# Shaping a nanobody against an exodeoxyribonuclease

The target is an exodeoxyribonuclease: MRVISLNVNGIRSAERKGFFPWMQQQNADVICLQETKAQINQLSEDPFFPKNYHCFYHDAEKKGYSGVAVFCKTKPDNVISGIGRVDFDAEGRFIEAQFGNLSVISLYLPSGSSGEERQNFKFSFLDYFAPLLQERGQDGRNYIICGDWNIAHKAIDLKNWRGNQKNSGFLPEERAWMDTLFAEDQWIDAFRVVNQEADQYTWWSNRGQAWAKNVGWRIDYQVVSTALKDKIIGTSIYKDERFSDHAPLIVDYDL

The starting nanobody, numbered sequentially along its chain, is: DVQLVESGGGLVQAGGSLRLSCAASGFTFGFQPMYWGRQAPGKGREWVSGIAARGLFTAYASSVKGRFTISRDNAKNTLYLQMNNLKPEDTALYYCARSPVQTKGGKAYWGQGTQVTVSS

Predicted complex (target, then binder):
Amino acid sequence: MRVISLNVNGIRSAERKGFFPWMQQQNADVICLQETKAQINQLSEDPFFPKNYHCFYHDAEKKGYSGVAVFCKTKPDNVISGIGRVDFDAEGRFIEAQFGNLSVISLYLPSGSSGEERQNFKFSFLDYFAPLLQERGQDGRNYIICGDWNIAHKAIDLKNWRGNQKNSGFLPEERAWMDTLFAEDQWIDAFRVVNQEADQYTWWSNRGQAWAKNVGWRIDYQVVSTALKDKIIGTSIYKDERFSDHAPLIVDYDL
Amino acid sequence: DVQLVESGGGLVQAGGSLRLSCAASGFTFGFQPMYWGRQAPGKGREWVSGIAARGLFTAYASSVKGRFTISRDNAKNTLYLQMNNLKPEDTALYYCARSPVQTKGGKAYWGQGTQVTVSS
């Protein structure tokens, strides 16, 4: 089972950059997209609803902002939008596709980089989300939680870790939240099961030569249930083409 | 088909109480976050309360916090709103919903609503 996650930084921009032909060539079972930056009524059927996929969007109330999607080769049994808080759910940050005992989620965690108010919103989201994940870790289902988590877990997960310890995405409180998430393998960072190398990133600033010099952050994850730890066949970060300031995270599961 | 059927509305004196129910069918209720909204005559819809799928977390609009309590019974596929200390400004048509935002391929489903009228 192949699962792809990508923060598209505008799904219409990613379309113009060649995302959809590349996506078709991957023959993925599920594609999770974040930061679509479009309401559904702004999207034509072709190419934003590929006919070989069952396509589900959770857009934000604000136009041109946030939004998530999940494209499924197999029709899901159920699709769930949101997490039960209207202020979070109005930003289109969570969509879940259910396939029997398996759920695949597209998650766009709030960014705190634009100021203190947004960082406080991010902390509020984290406080709400942690116990929901604890409950889901104990409900007897399997989960693949894809998305832009907007947190680099450890120093190995960003190039300039020393300089970013006071910046959103690498705050001590954010790193501690991820430590608690992964504690005792209750949730698994699928990429780090397979690849422990330095200099593995999923996002690069558009400023300077960050892409050319690989000055990046690993803020995109597939976070999976404990039972899936030994089902991870392989991982890759696709860097041959640029559809976004993020790169696609591809994970293959023995499912 | 998805159905949401509200009940328990009526006429009540200011300071009184009502309990609204929402019977759900046609989807897996226990996995779905649920919401109450309301619409007063001549006004847009406003959010009242939300509850997580397992009932662990609730949220309320500031105008109702401390007076209203959202709850759910996943075994009965039923959502509840206990409304205490009702005020004339609470007069509205009350809806339950599966999502605050309409999406293509997935829809916000609102019931027909149940009328709550609070007399002064």
């Amino acid at each position: 089972m192949r699962v792809i996650s990508l923060n598209v930084n505008g799904i219409r921009s990613a379309e113009r950059k060649g995302f959809f032909p590349w996506m078709q060539q991957q023959n993925a079972d599920v594609i999770c997209l974040q930061e679509t930056k479009a309401q559904i009524n702004q999207l034509s059927e072709d190419p934003f609803f590929p006919k070989n996929y069952h396509c589900f969007y959770h857009d934000a109330e604000k136009k041109g902002y946030s939004g998530v999607a999940v494209f499924c080769k197999t029709k899901p049994d159920n699709v769930i939008s949101g997490i039960g808080r209207v202020d979070f759910d109005a930003e289109g940050r969570f969509i879940e596709a259910q396939f029997g005992n398996l759920s695949v989620i597209s998650l766009y965690l709030p960014s705190g980089s634009s100021g203190e108010e947004r960082q406080n919103f991010k902390f509020s989201f984290l406080d709400y989300f942690a116990p929901l994940l604890q409950e889901r870790g104990q409900d007897g289902r399997n989960y693949i939680i894809c998305g832009d988590w907007n947190i680099a877990h450890k120093a190995i997960d960003l190039k300039n870790w020393r300089g970013n310890q006071k910046n959103s995405g690498f705050l001590p409180e954010e790193r501690a939240w991820m430590d608690t998430l992964f504690a005792e393998d209750q949730w698994i960072d699928a990429f780090r099961v397979v690849n422990q190398e330095a200099d593995q990133y999923t996002w690069w600033s558009n400023r300077g030569q960050a892409w050319a010099k690989n000055v990046g952050w690993r803020i995109d994850y597939q976070v999976v249930s404990t039972a899936l730890k030994d089902k991870i066949i392989g991982t890759s970060i696709y860097k041959d083409e640029r559809f976004s300031d993020h790169a696609p995270l591809i994970v293959d599961y023995d499912l | 088909d998805v159905q949401l059927v509200e009940s328990g509305g009526g006429l009540v004196q200011a300071g009184g109480s009502l309990r609204l129910s929402c019977a759900a069918s046609g989807f897996t209720f226990g996995f779905q976050p649920m919401y109450w909204g309301r619409q007063a005559p001549g006004k847009g819809r406003e959010w009242v309360s939300g509850i997580a799928a397992r009932g662990l977390f609730t949220a309320y609009a500031s105008s109702v916090k401390g007076r209203f309590t959202i709850s759910r019974d996943n075994a009965k596929n039923t959502l509840y709103l206990q409304m205490n200390n009702l005020k004339p400004e609470d007069t509205a048509l009350y809806y339950c919903a599966r999502s605050p935002v309409q999406t293509k391929g997935g829809k916000a489903y609102w019931g027909q609503g149940t009328q709550v009228t609070v007399s002064s």

All structures and binding effects described here are computed predictions, and none has been measured.

## The CDR3 and CDR1 loops

What does Val101→Asn/Gln102→Tyr do in the binder's CDR3? The variant is predicted to bind worse than the starting design, which remains the incumbent. Val101 rests against the target's Glu61, while Gln102 has no consistent partner. The variant cannot be placed reliably on the target, so its contacts are unknown, and either mutation could be responsible.

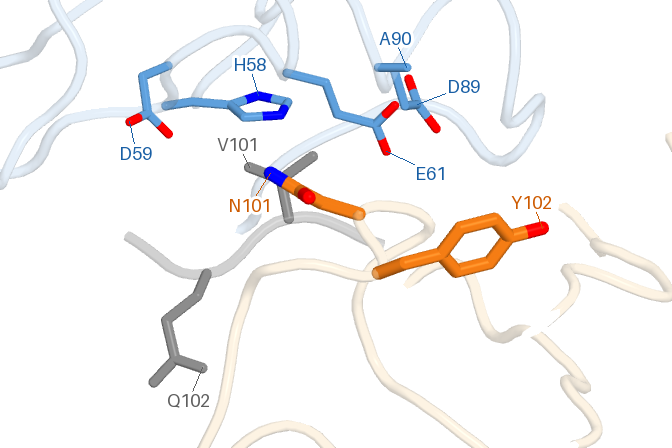
Val101→Asn/Gln102→Tyr overlaid on the earlier pose near target Asp59 and Glu61, with old side chains gray, new ones orange and target residues blue. These views use one predicted model apiece and draw its polar contacts as dashes; the discussion ignores those that don't recur across predictions.

How does Phe31→Ser in CDR1 fare? It makes a poorer predicted binder and is dropped. The phenylalanine ring lies against Ile80 and Gln98 on the target's strands, and with serine the binding position becomes uncertain. A small hydroxyl side chain probably cannot replace the ring's nonpolar cover over Ile80.

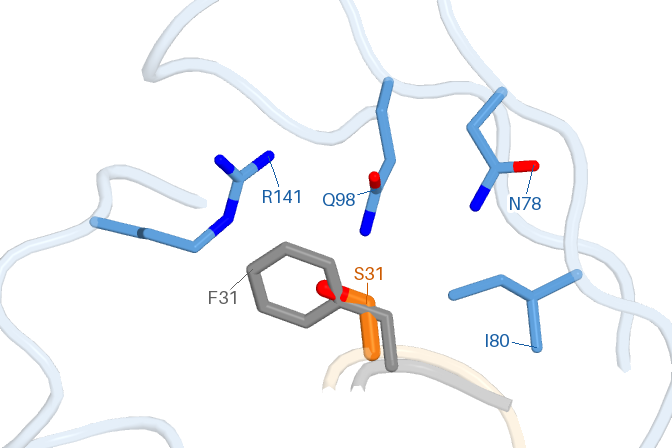
Phe31→Ser beside target Asn78, Ile80, Gln98 and Arg141.

What about Pro100→Val/Gly105→Leu, both in CDR3? This design is predicted to bind better and becomes the incumbent. Val100 keeps proline's contacts with target Val86 and Asp89 and adds Ala90. Leu105 reaches target Ile40, where glycine had no regular contact, and the binder's Val101 picks up target Ala60. Added nonpolar packing is a plausible explanation, though the trial does not separate the two mutations.

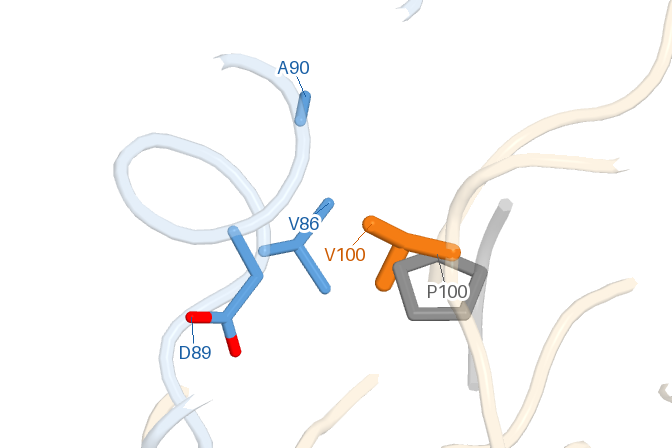
Pro100→Val beside target Val86, Asp89 and Ala90.

What happens with Arg54→Leu/Val100→Gly, spanning CDR2 and CDR3? The pair is predicted to bind far worse and is discarded. In the incumbent, Arg54 only grazes target Glu135 and Asp139, whereas Val100 sits against target Val86, Asp89 and Ala90. No dependable pose emerges for the variant. Glycine removes a packing side chain and loosens the backbone, which may be the cost, but losing arginine's charge could also matter.

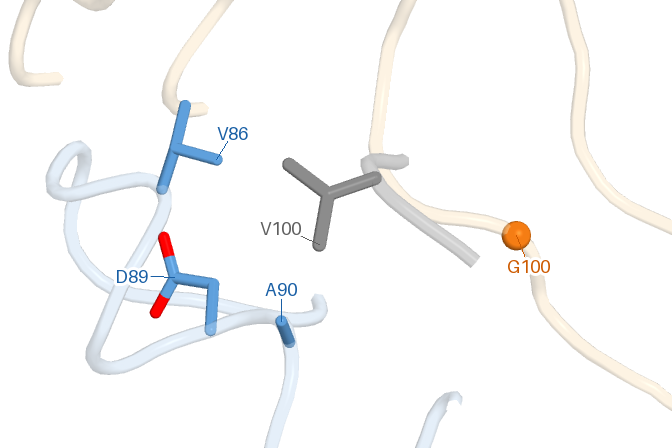
Val100→Gly overlaid on the earlier pose, with target Val86, Asp89 and Ala90.

How does CDR1 respond to Tyr35→Gln? The result is a far poorer predicted binder, so tyrosine stays. Tyr35 lies against target Gly84 and Val86 and hydrogen-bonds to Asp89, while the glutamine variant has no well-defined placement. Glutamine can form hydrogen bonds too, but it presumably lacks the reach and flat surface to do both jobs.

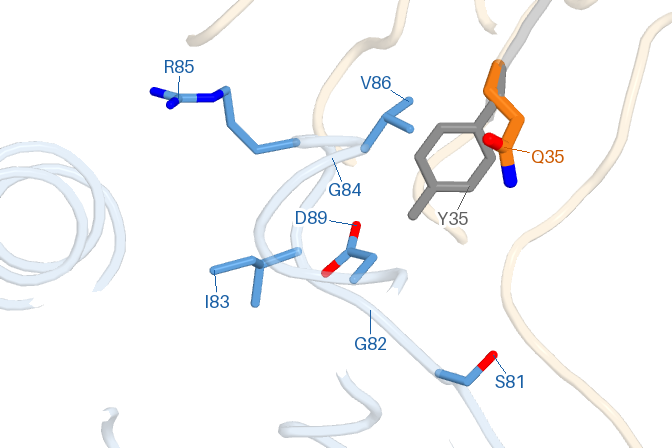
Tyr35→Gln overlaid on the earlier pose, near target Gly84, Val86 and Asp89.

What comes of Phe31→Thr/Ala52→Val, in CDR1 and CDR2? It is predicted to bind far worse, and the incumbent stands. Phe31 here touches target Ile80, Gln98 and Arg141, while Ala52 is just within reach of target Ile83, Gly84, Tyr128 and Leu132. The variant's pose is unresolved. Losing the ring probably hurts, as in the serine trial, and valine may also crowd the space around position 52.

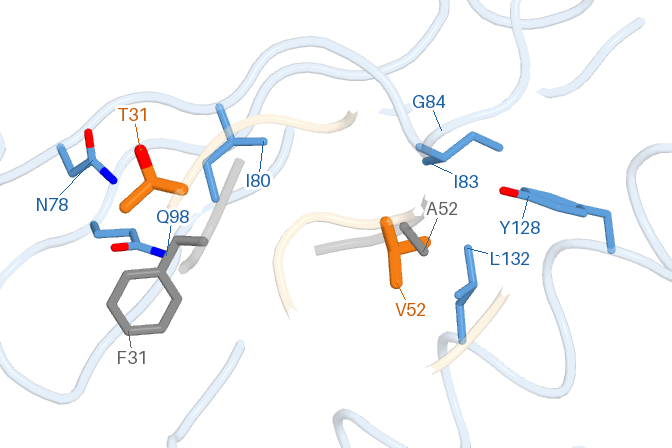
Phe31→Thr/Ala52→Val among target Ile80, Ile83, Gln98, Tyr128 and Leu132.

## CDR2 and its neighbors on the target

What does Ala59→Tyr bring to CDR2? It gives a better predicted binder, which takes over as the incumbent. Alanine touches only target Arg85, whereas tyrosine spans Arg85 and Val86. An aromatic ring offers a broad face to both arginine and valine side chains, which may explain the gain even though the binder's Phe31 loses touch with target Arg141.

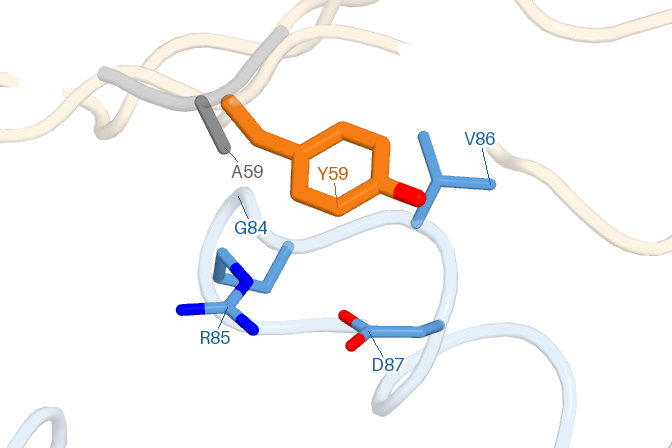
Ala59→Tyr alongside target Gly84, Arg85, Val86 and Asp87.

Where does Phe57→Leu/Lys104→Arg, in CDR2 and CDR3, lead? The design is predicted to bind far better, and both mutations are carried forward. Leu57 keeps phenylalanine's contacts with target Tyr128 and Leu132 but gives up Pro131, which the binder's Leu56 now covers. Arg104 rests on target Ile40, where lysine had no stable partner.

The backbone of the binder's Ile51 also gains a hydrogen bond to the backbone of target Gly84. Perhaps the smaller leucine lets CDR2 settle closer while arginine extends the CDR3 footprint, but neither mutation can take the credit alone.

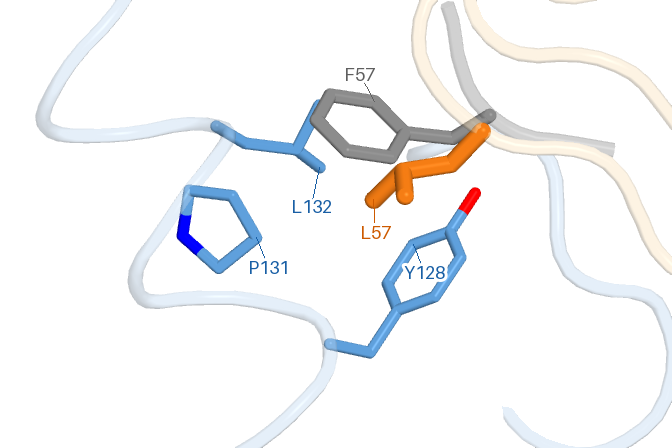
Phe57→Leu beside target Tyr128, Pro131 and Leu132.

How does CDR2 take Ile51→Leu/Tyr59→Phe? This is a poorer predicted binder, and neither mutation is kept. Leu51 merely brushes target Gly84, without the backbone hydrogen bond. Phe59 holds target Arg85 and Val86 but misses Asp87, which Tyr59 reaches in the incumbent. The binder's Pro33 and Leu56 also lose contact with target Gly84 and Pro131, respectively, suggesting that even conservative swaps can shift how the loops sit.

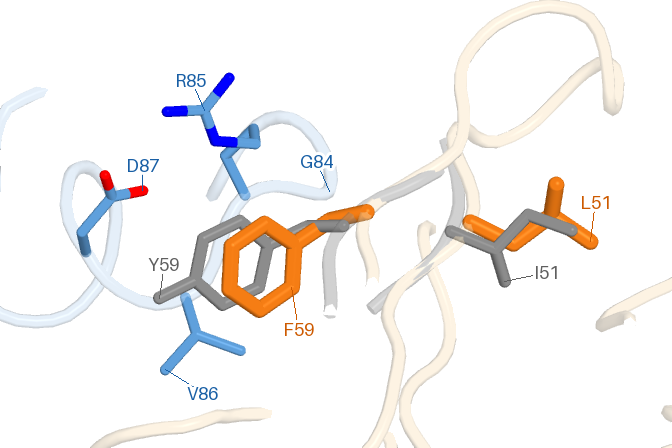
Ile51→Leu/Tyr59→Phe near target Gly84, Arg85, Val86 and Asp87.

And Tyr59→Ile by itself? It is predicted to bind worse, leaving the incumbent in place. Isoleucine retains target Arg85 but loses Val86 and Asp87. Elsewhere, the binder's Pro33 leaves target Ile80, and Ile51 loses its backbone bond to target Gly84. A shorter, branched side chain seems unable to span this stretch as tyrosine does.

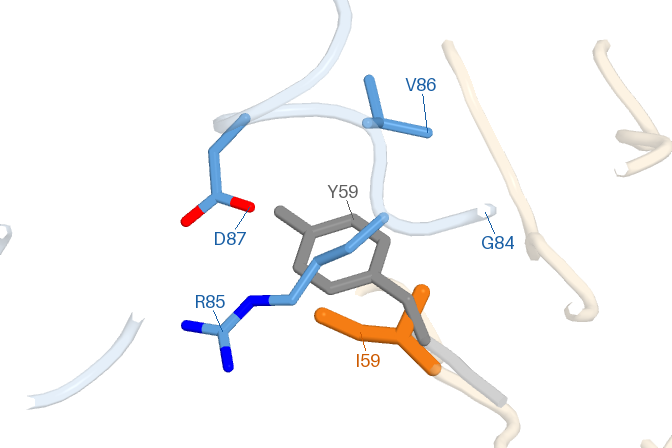
Tyr59→Ile next to target Arg85, Val86 and Asp87.

## Around the target's Gly84 loop

What is the effect of Tyr35→Arg in CDR1? The variant is predicted to bind far worse and is set aside. Tyrosine covers target Gly84 and Val86 while bonding to Asp89, and with arginine no convincing pose is found. Arginine could in principle pair with aspartate, but a flexible, charged chain is probably a poor substitute for the ring's packing.

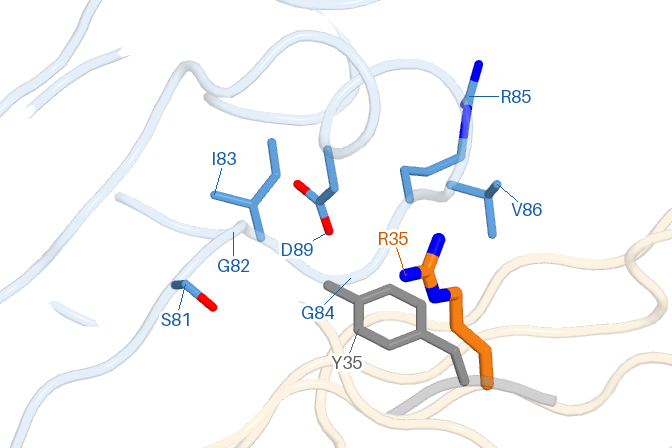
Tyr35→Arg near target Gly84, Arg85, Val86 and Asp89.

What follows from Tyr35→Ser/Gly50→Thr, across CDR1 and CDR2? It yields a far poorer predicted binder, so the incumbent continues. The variant's contacts cannot be assigned, but serine is probably too short to bridge target Gly84, Val86 and Asp89 as tyrosine does. The binder's Gly50 lightly touches target Gly84, and adding a side chain there could cause crowding as well.

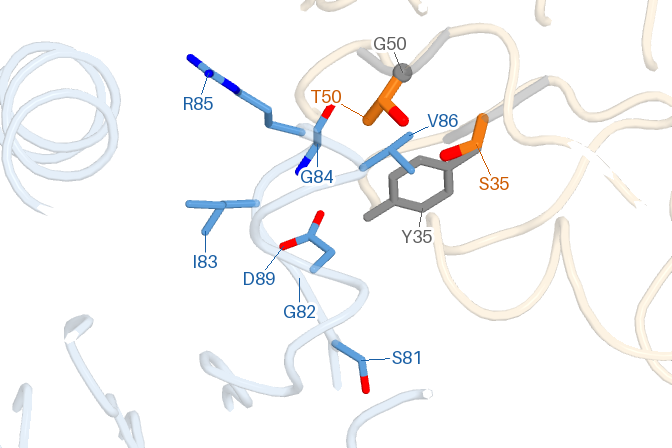
Tyr35→Ser/Gly50→Thr overlaid on the earlier pose, with target Gly84, Val86 and Asp89.

How does Tyr59→Lys in CDR2 compare? It is predicted to bind far worse and is not retained. Tyrosine lies along target Arg85, Val86 and Asp87, whereas the lysine variant has no trustworthy placement. Lysine removes the ring and may put positive charge beside Arg85, a penalty that nearby Asp87 would not necessarily offset.

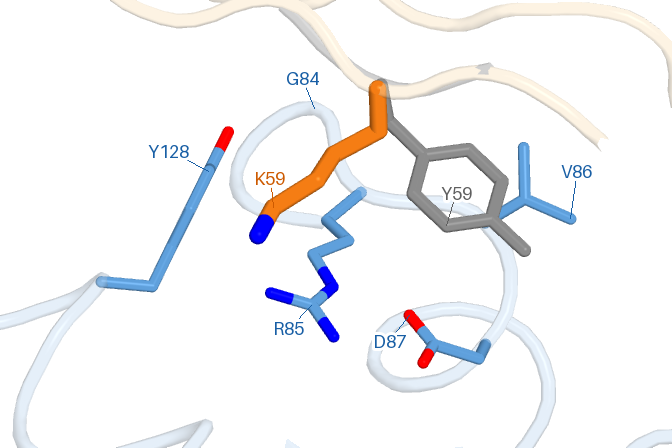
Tyr59→Lys overlaid on the earlier pose, near target Arg85, Val86, Asp87 and Tyr128.

What about Pro33→Tyr/Arg98→Asn, in CDR1 and CDR3? The pair makes a far poorer predicted binder and is dropped. Pro33 nestles against target Ile80, Ile83 and Gly84, while the binder's Arg98 only skims target Ser81. Where the variant would sit is unclear. Tyrosine may be too bulky for proline's compact niche, although the arginine mutation could contribute.

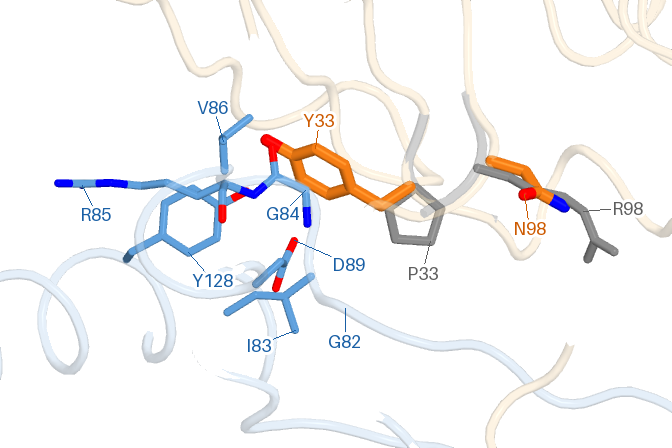
Pro33→Tyr/Arg98→Asn overlaid on the earlier pose, with target Ile83, Gly84, Val86 and Asp89.

## The Glu135 helix and the CDR3 side

What does Leu56→Lys/Gln102→Asn do, in CDR2 and CDR3? It is predicted to bind about as well as the incumbent, which stays. Lys56 keeps leucine's contact with target Glu135 but loses Pro131, and the binder's Arg54 loses its salt bridge to Glu135. Asn102 just brushes target Asp59, where glutamine had no lasting contact. The contacts do not show why these losses cost so little.

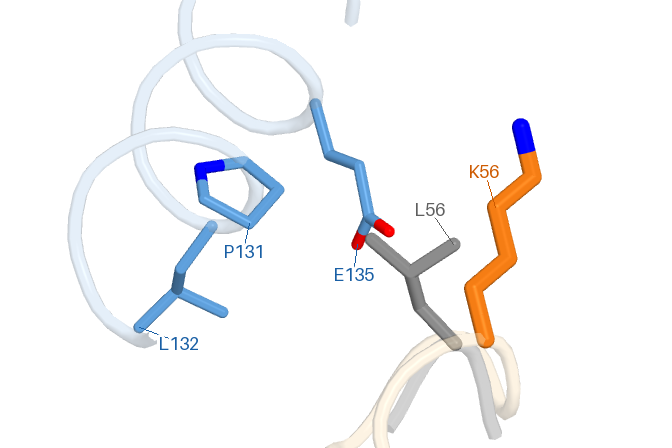
Leu56→Lys beside target Pro131, Leu132 and Glu135.

How does Tyr35→Leu/Val101→Lys, in CDR1 and CDR3, turn out? It is a far poorer predicted binder, and the incumbent holds. Tyr35 engages target Gly84, Val86 and Asp89, and Val101 now rests on target Asp59. The variant has no reliable pose. Leucine cannot supply tyrosine's hydrogen bond, and the other position 35 trials make it the likelier cause, though lysine's effect is not isolated.

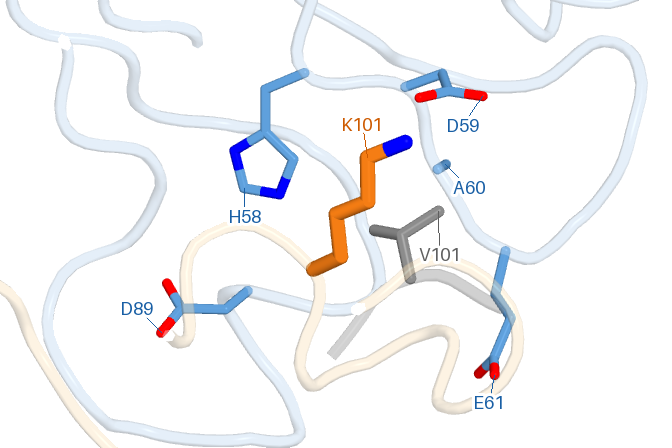
Val101→Lys overlaid on the earlier pose, near target Asp59, Ala60 and Glu61.

What happens with Leu56→Arg in CDR2? It is a comparable predicted binder, so leucine is kept. Leu56 lies against target Pro131 and Glu135, whereas Arg56 forms a salt bridge with Glu135. Meanwhile, the binder's Arg54 loses its own bridge to that glutamate, and Pro33 loses contact with target Gly84. The new charge pair appears simply to replace an existing one.

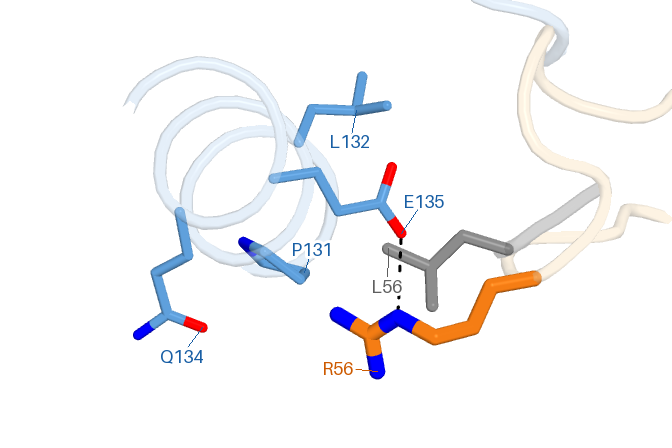
Leu56→Arg beside target Pro131, Leu132, Gln134 and Glu135.

## The whole interface

The best design overall carries Phe57→Leu/Ala59→Tyr/Pro100→Val/Lys104→Arg/Gly105→Leu. It is predicted to bind far better than the starting nanobody, and its interface is modelled with confidence.

Its sequence is: DVQLVESGGGLVQAGGSLRLSCAASGFTFGFQPMYWGRQAPGKGREWVSGIAARGLLTYYASSVKGRFTISRDNAKNTLYLQMNNLKPEDTALYYCARSVVQTRLGKAYWGQGTQVTVSS

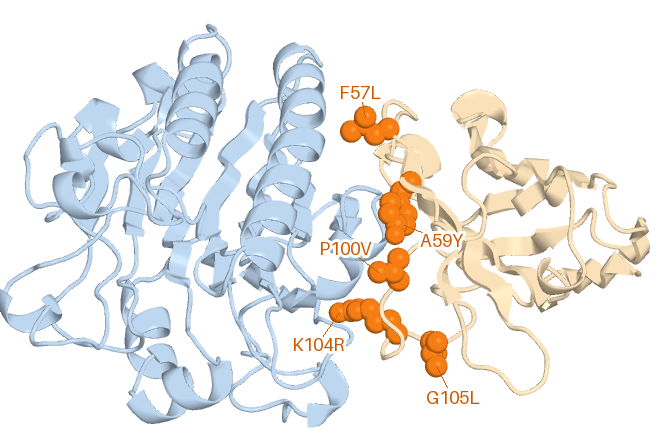
The final complex, with the target pale blue, the binder pale orange and side chains that differ from the start as orange spheres.

The predictions favor a binder that fits closely around the target's stretch from Ile80 to Ala90. At binder position 35 they favor tyrosine, which combines ring packing with a hydrogen bond to target Asp89; every variant replacing it is predicted to bind far worse. Position 59 also prefers tyrosine, lying along target Arg85, Val86 and Asp87, and position 31 prefers phenylalanine's ring over target Ile80. Compact residues at binder positions 33, 50 and 52 look worth keeping, as does Ile51 with its backbone bond, although that evidence comes from paired mutations.

Around this core, the favored design has aliphatic Leu57 against target Tyr128 and Leu132, Val100 against target Val86, Asp89 and Ala90, and the long Arg104 reaching target Ile40. Each arrives with a second mutation, so their individual worth is uncertain. The binder's Arg54 pairs with target Glu135 and Asp139, despite the like charge of target Arg136 nearby, and position 56 tolerates lysine or arginine without predicted gain.

The predictions argue against trading the rings at 31, 35 and 59 for small or charged side chains, and more tentatively against adding bulk beside the target's Gly84 loop or putting glycine at position 100. They also give no reason to add a salt bridge to a target residue that already has a partner.